# Changing a minibinder at the surface of a plant glycosyltransferase

A phenylalanine in one of the target's helices sat at the heart of this binding site, with side chains from the binder's first and second helices gathered around it. The target was a UDP-glycosyltransferase domain-containing protein from Brassicaceae, possibly a single domain of it, and the binder was a 64-residue miniprotein. All structures and binding effects described here came from prediction, and none was measured in a laboratory.

Target sequence: MEKKQFQELCLGMELTGLPFLVAVKPPRGSSTTQEALPEGFEERVKERGIIWGEWLDQPLILSHRSVGCFVNHCGFGTMWESLVRDSQIVHIPNLADQVLTTRLCAEELEVSVKVEREDSGWFSKESVRDAVKSVMDKDSEIGNLVRRNHKKLRETLLSPGLLSGYADKFVETLENEV

Starting binder sequence: SKDIIVVADDDDELEASKRFFAALLQILKGVKNDELRDGLMAVLREKAEKNPNFRKILDAFLAQ

The two are predicted to dock like this:
Amino acid sequence: MEKKQFQELCLGMELTGLPFLVAVKPPRGSSTTQEALPEGFEERVKERGIIWGEWLDQPLILSHRSVGCFVNHCGFGTMWESLVRDSQIVHIPNLADQVLTTRLCAEELEVSVKVEREDSGWFSKESVRDAVKSVMDKDSEIGNLVRRNHKKLRETLLSPGLLSGYADKFVETLENEV
Amino acid sequence: SKDIIVVADDDDELEASKRFFAALLQILKGVKNDELRDGLMAVLREKAEKNPNFRKILDAFLAQ
């Protein structure tokens, strides 16, 4: 991620007015996330925002009951982590396969909202704020839609009868190979 | 309450995701947009070339 795009992401999180944890790799050309922060940013958000540039246990953090929204790149692993949890989902794809998984989630399944981008791939702090607020605001029309669809899909994916029975027979077939 | 926003980009673990890939393949069967479904299947085939465990899952799915 370019430094200016990283700064715009951080400023977008500030604009949400919500508490946040940003746990992403340092932007291109920076050794730490802290050195790449917008001027004055840490002081403005010190009571509600954390920028974390080191390893963390992502599954553990996402399991915390206070997490209401997960913003991610929609890789296959993070797609699963998002779908089986009850946190709201916002996508910012970076890779060609992630664009396709994002279209699956946001357009076909309608369980997430993507951050709006220019043709160049640039996304503004306002686009970040708007995507997050749309899934978090109880009065948002798109937020209500994706929450309902996500809840239904999550229940299906976690169902012992549907997924467990199908996947167990599928896995049993594989495990019988030498 | 549930107000915390997490931004994270660590995409990990086909091992923990074997059951997820089986569910994903079933979801893709129901996708009406042929271009999107076929594009995602192509990505999954490419990943299977580099992951023997995922190859087994994909092959078993296609055989049913």

In the starting model, the binder's strand paired with target backbone on both sides, while its helices covered target Phe76, Leu100, Leu104 and Phe170. Every change was made in the binder, and each design was compared with the baseline, the best design up to that point.

## Design 1: Arg19→Gln

Arg19, in the binder's first helix, formed a salt bridge with target Asp168. With glutamine in its place, the design came out ahead in the prediction and became the baseline.

Gln19 had no steady target contact. Elsewhere, binder Val6 and Ala8 reached target Phe70, and binder Asp9 gained a backbone hydrogen bond with target Ala23, although some loop contacts were lost. A better-seated strand may have outweighed the salt bridge.

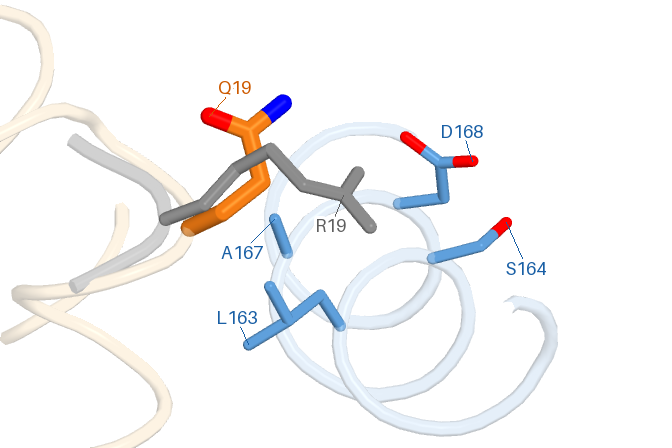
Arg19→Gln near target Ala167 and Asp168, with the old side chain gray, the new one orange and target residues blue. The close-ups each come from a single predicted structure, whose polar contacts are dashed; some don't hold up in repeat predictions, and the text doesn't count them.

## Design 2: Val6→Ile

Val6, in the strand, lay against target Leu62, Val67 and Phe70. Isoleucine came out level in the prediction and was not kept.

Ile6 preserved those contacts and the backbone pairing, and also touched target Ile61. Both residues are β-branched and suit strands, which probably made them interchangeable here.

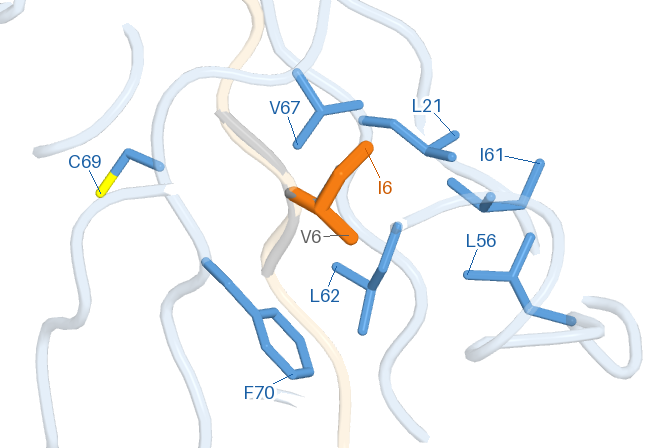
Val6→Ile among target Ile61, Leu62, Val67 and Phe70.

## Design 3: Asp12→Gly

Asp12, in the loop after the strand, made no lasting contact with the target. The glycine design fell behind in the prediction.

Gly12 made none either, but nearby binder Asp9 lost hydrogen bonds to target Ala23, Gln58 and His73. Glycine's flexibility may have loosened the loop that positioned Asp9.

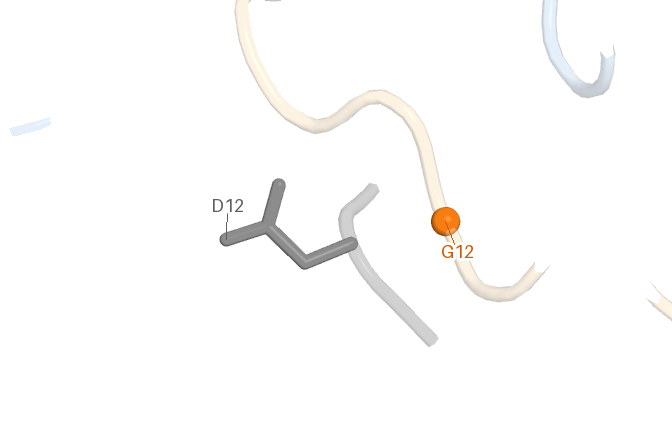
Asp12→Gly, with no target residue close enough to be drawn.

## Design 4: Ile4→Tyr + Leu14→Ile

Ile4, in the strand, rested on target Pro19 and Ser66, while Leu14, in the loop, touched target Pro59. Together, the changes came out behind in the prediction.

Tyr4 kept the strand pairing and added target Phe20, but Ile14 lost its hold on the target, and binder Asp9 gave up backbone hydrogen bonds. A disturbed loop was a plausible cause, though neither change was tested alone.

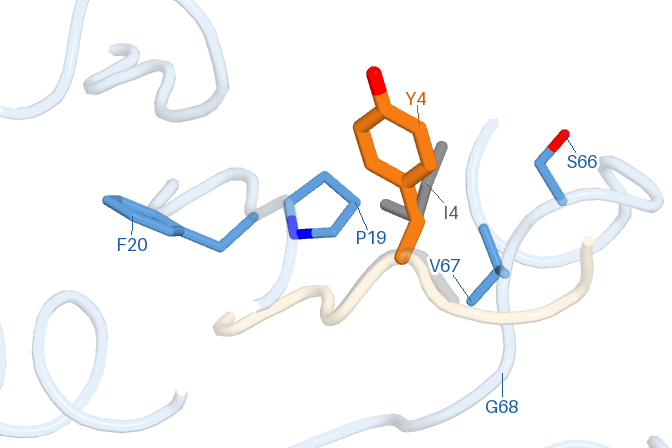
Ile4→Tyr beside target Pro19, Phe20 and Ser66.

## Design 5: Lys32→Arg + Leu36→Asp

Lys32, in the loop before the second helix, only grazed target Glu108. Leu36, within that helix, lay against target Leu100, Arg103 and Glu108. The prediction put this design far behind.

Arg32 remained at the margin. Asp36 formed a salt bridge with target Arg103, but abandoned Leu100 and brought a negative charge close to Glu108. Lost nonpolar packing and repulsion probably hurt, although Arg32 could have contributed.

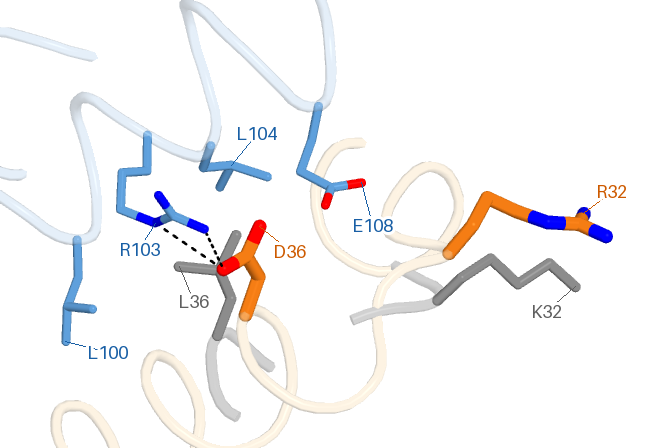
Lys32→Arg + Leu36→Asp near target Leu100, Arg103 and Glu108.

## Design 6: Leu40→Phe

Leu40, in the second helix, nestled against target Leu100, Thr101 and Leu104. Phenylalanine came out far behind in the prediction.

The ring reached target Phe76 but lost Leu100, and the binder's distant loop shed contacts with target Gln58, Pro59 and Gln98. The site seemed to need leucine's shape as well as its hydrophobicity, and the larger ring may have displaced the binder.

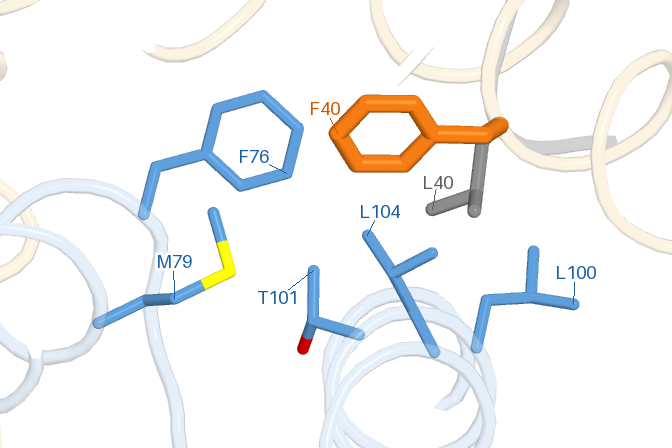
Leu40→Phe among target Phe76, Leu100, Thr101 and Leu104.

## Design 7: Val43→Tyr

Val43, a turn farther along that helix, touched target Asp97. Tyrosine left the design behind the baseline in the prediction.

Tyr43 spread onto target Ala96 and Leu100 as well, but binder Leu28 came away from target Leu104. The bulky ring may have gained local contact at the expense of the neighboring helix's fit.

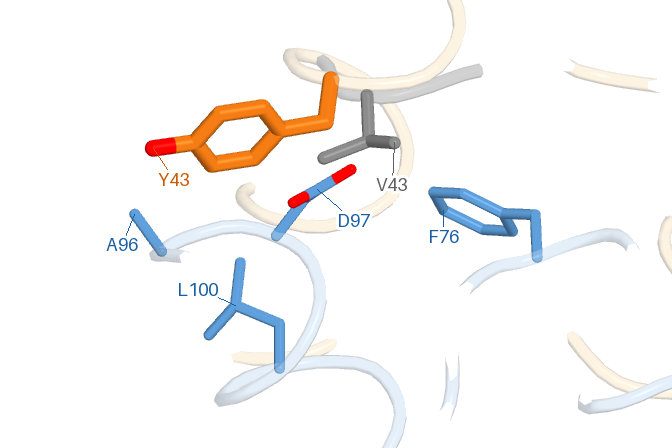
Val43→Tyr beside target Ala96, Asp97 and Leu100.

## Design 8: Asp9→Pro + Leu40→Glu

Asp9, just beyond the strand, hydrogen-bonded with target Ala23, Lys25, Gln58 and His73, while Leu40 occupied the patch around target Leu100 and Leu104. This pair came out far behind in the prediction.

The binder could not be placed reliably, so no new contacts could be assigned. Proline lacks both aspartate's carboxylate and a backbone NH, and glutamate would bring charge into a largely nonpolar site. Either change could have been responsible.

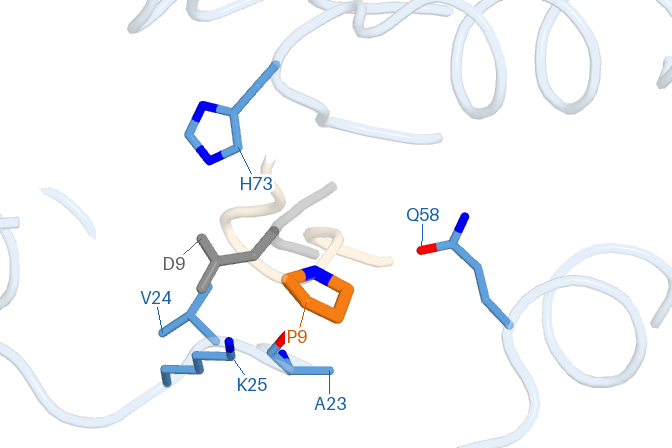
Asp9→Pro with target Ala23, Lys25, Gln58 and His73.

## Design 9: Ser1→Met + Ile4→His

Ser1, at the binder's N terminus, brushed target Ser66, and Ile4 rested on target Pro19 and Ser66. In the prediction, the design came out behind.

Met1 made only glancing contact, and His4 kept isoleucine's partners. Farther away, binder Asp9 and Asp10 lost hydrogen bonds, for reasons the local contacts did not explain. Position 4 may have preferred a β-branched residue to a ring, but both rings had arrived with another change.

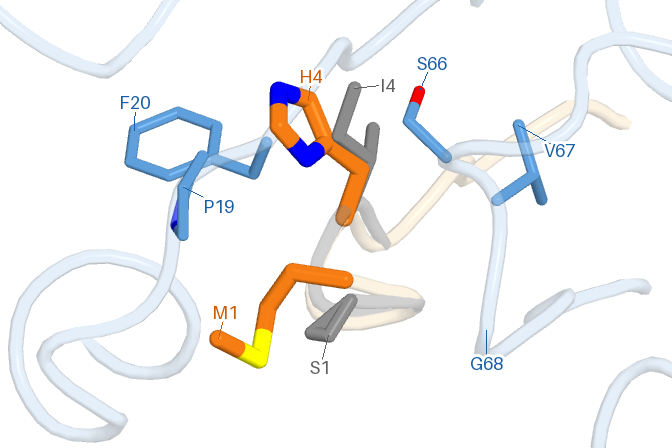
Ser1→Met + Ile4→His near target Pro19 and Ser66.

## Design 10: Gln19→Tyr + Val43→Leu

Gln19 had no steady partner on the target, and Val43 touched target Asp97. The combination came out even in the prediction, so the baseline stayed.

Tyr19 settled against target Ser164 and Ala167, and Leu43 still touched Asp97, while binder Glu46 drew close to that like charge. Position 43 appeared to accept leucine more readily than tyrosine, though opposing effects could have cancelled.

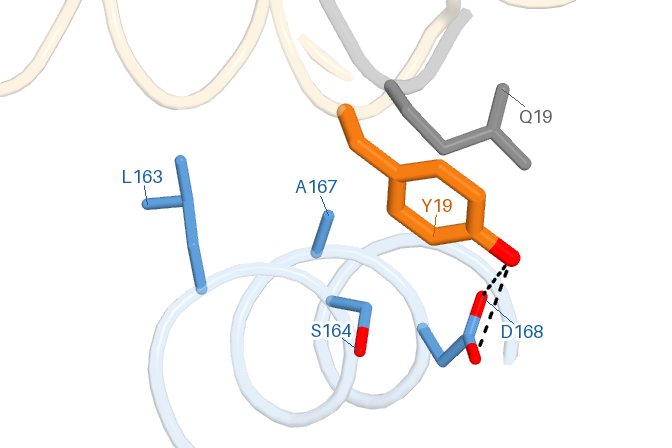
Gln19→Tyr beside target Ser164 and Ala167.

## Design 11: Ala8→Lys + Ile57→Met

Ala8, at the strand's end, touched target Phe70, and Ile57, in the third helix, touched target Phe170. The prediction showed no clear difference, and neither change was retained.

Lys8 kept its backbone bond to target Val71, lay along Leu56 and hydrogen-bonded to Gln58. Met57 shifted to target Leu174. These flexible side chains seemed to trade old contacts for others of similar worth.

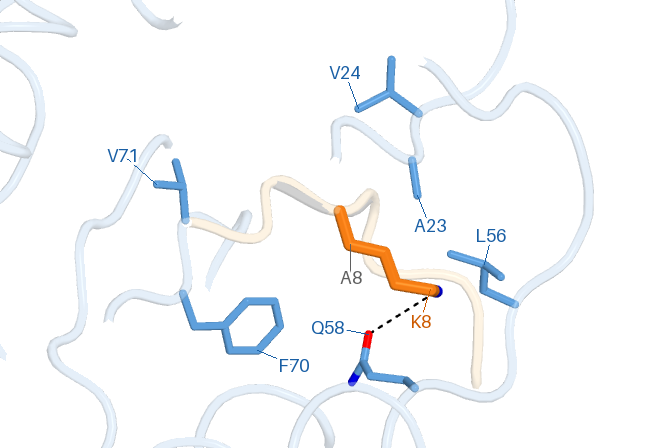
Ala8→Lys near target Leu56, Gln58 and Phe70.

## Design 12: Leu36→Ala

Leu36 spanned target Leu100, Arg103 and Glu108. Shortened to alanine, it gave a design that came out far behind in the prediction.

Ala36 reached only Glu108, and the binder's strand lost packing against target Leu9 and Phe70. Since alanine introduced no charge, the missing nonpolar bulk was the likely problem, and one that Asp36 had shared.

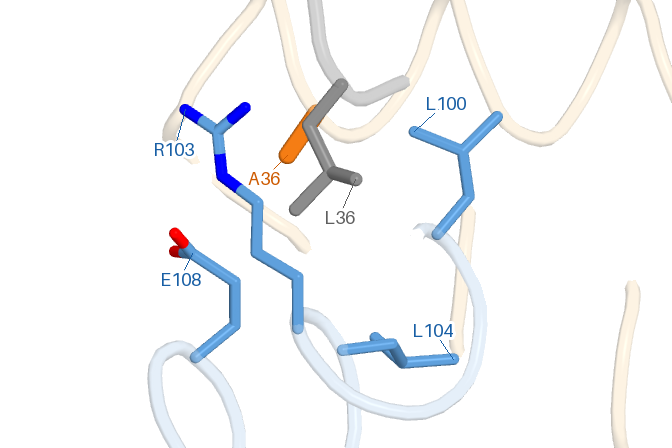
Leu36→Ala facing target Leu100, Arg103 and Glu108.

## Design 13: Lys32→Phe

Lys32 had only slight contact with target Glu108. Its replacement by phenylalanine finished far behind in the prediction.

Phe32 made a backbone hydrogen bond to Glu108, while the binder's loop after the strand exchanged several contacts. The local contacts did not account for so large a loss. This sensitivity also meant that Arg32 could not be assumed harmless in design 5.

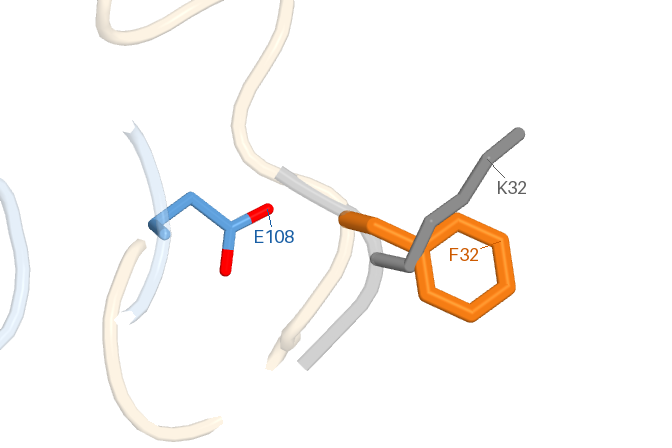
Lys32→Phe beside target Glu108.

## Design 14: Ile5→Leu + Val6→Ile

Ile5 was tucked against target Met13, Thr16, Leu18, Cys69 and Val132, and Val6 against target Leu62, Val67 and Phe70. The design came out roughly level in the prediction and was set aside.

Leu5 exchanged target Cys69 for Phe20, and Ile6 exchanged Leu62 for Leu21 and Ile61. With the backbone pairing intact, both sites apparently accommodated similar aliphatic side chains.

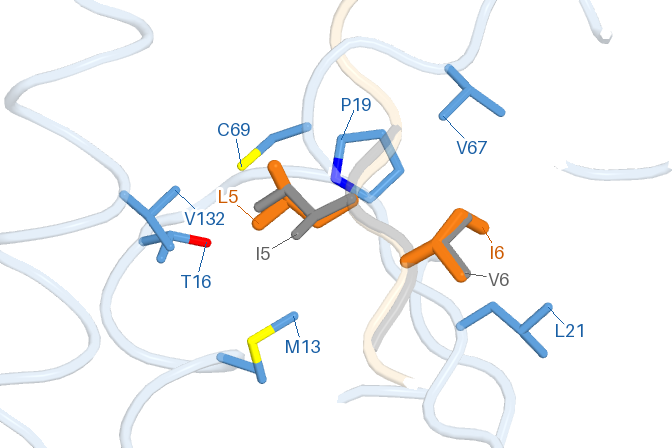
Ile5→Leu + Val6→Ile among target Met13, Leu21, Val67 and Val132.

## Design 15: Ala16→Leu + Ser17→Gln

Both residues lay in the loop entering the first helix, where Ala16 touched target Phe76 and Ser17 had no steady contact. This design came out ahead in the prediction and became the baseline.

Leu16 lay against Phe76, which binder Phe20 no longer touched, and Gln17 skimmed target Trp80. Leucine may have covered the aromatic ring better than alanine, but neither change could be credited separately.

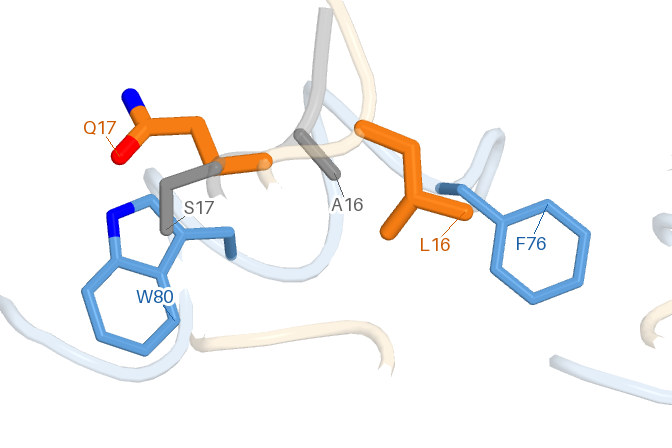
Ala16→Leu + Ser17→Gln beside target Phe76 and Trp80.

## The resulting binder

The best design overall carried Ala16→Leu + Ser17→Gln + Arg19→Gln. It came out far ahead of the starting binder in the prediction, with a confidently modelled interface.

Final binder sequence: SKDIIVVADDDDELELQKQFFAALLQILKGVKNDELRDGLMAVLREKAEKNPNFRKILDAFLAQ

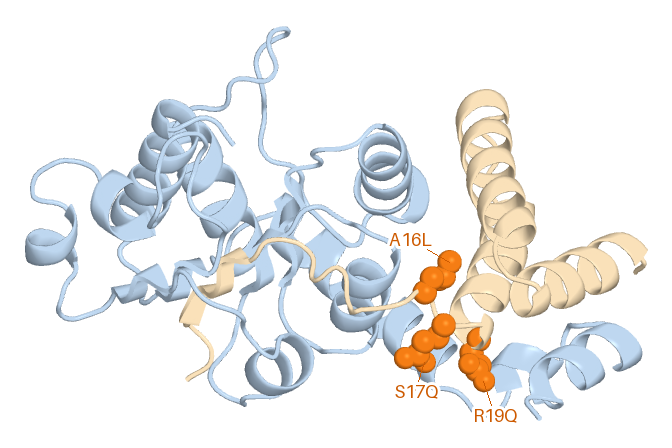
The whole final complex, with the target pale blue, the binder pale orange and the side chains that differ from the start as orange spheres.

## What the predictions favored at this target

The predictions favored a binder strand at positions 4–8 that paired with target backbone on both sides, with Ile4 and aliphatic residues at 5–7. Beyond it, Asp9 supplied hydrogen bonds, and designs that weakened them often fell behind.

Around target Phe76, the best model placed binder Leu16, Leu24, Val43 and Leu44, with Phe20 on neighboring target Met79 and Trp80. Binder Leu36 and Leu40 suited the patch at target Leu100, and the third helix offered nonpolar side chains to target Phe170 and Leu174. At binder position 19, neutral glutamine was preferred to a salt-bridging arginine.

The predictions argued against shrinking binder position 36, placing aromatic rings at 32, 40 or 43, and putting glycine at 12. Acidic residues at 36 or 40 and proline at 9 also looked risky, though they were tried only alongside another change. Additional contacts were no guarantee of a better prediction, and preserving the fit of strand, loop and helices together seemed to matter more.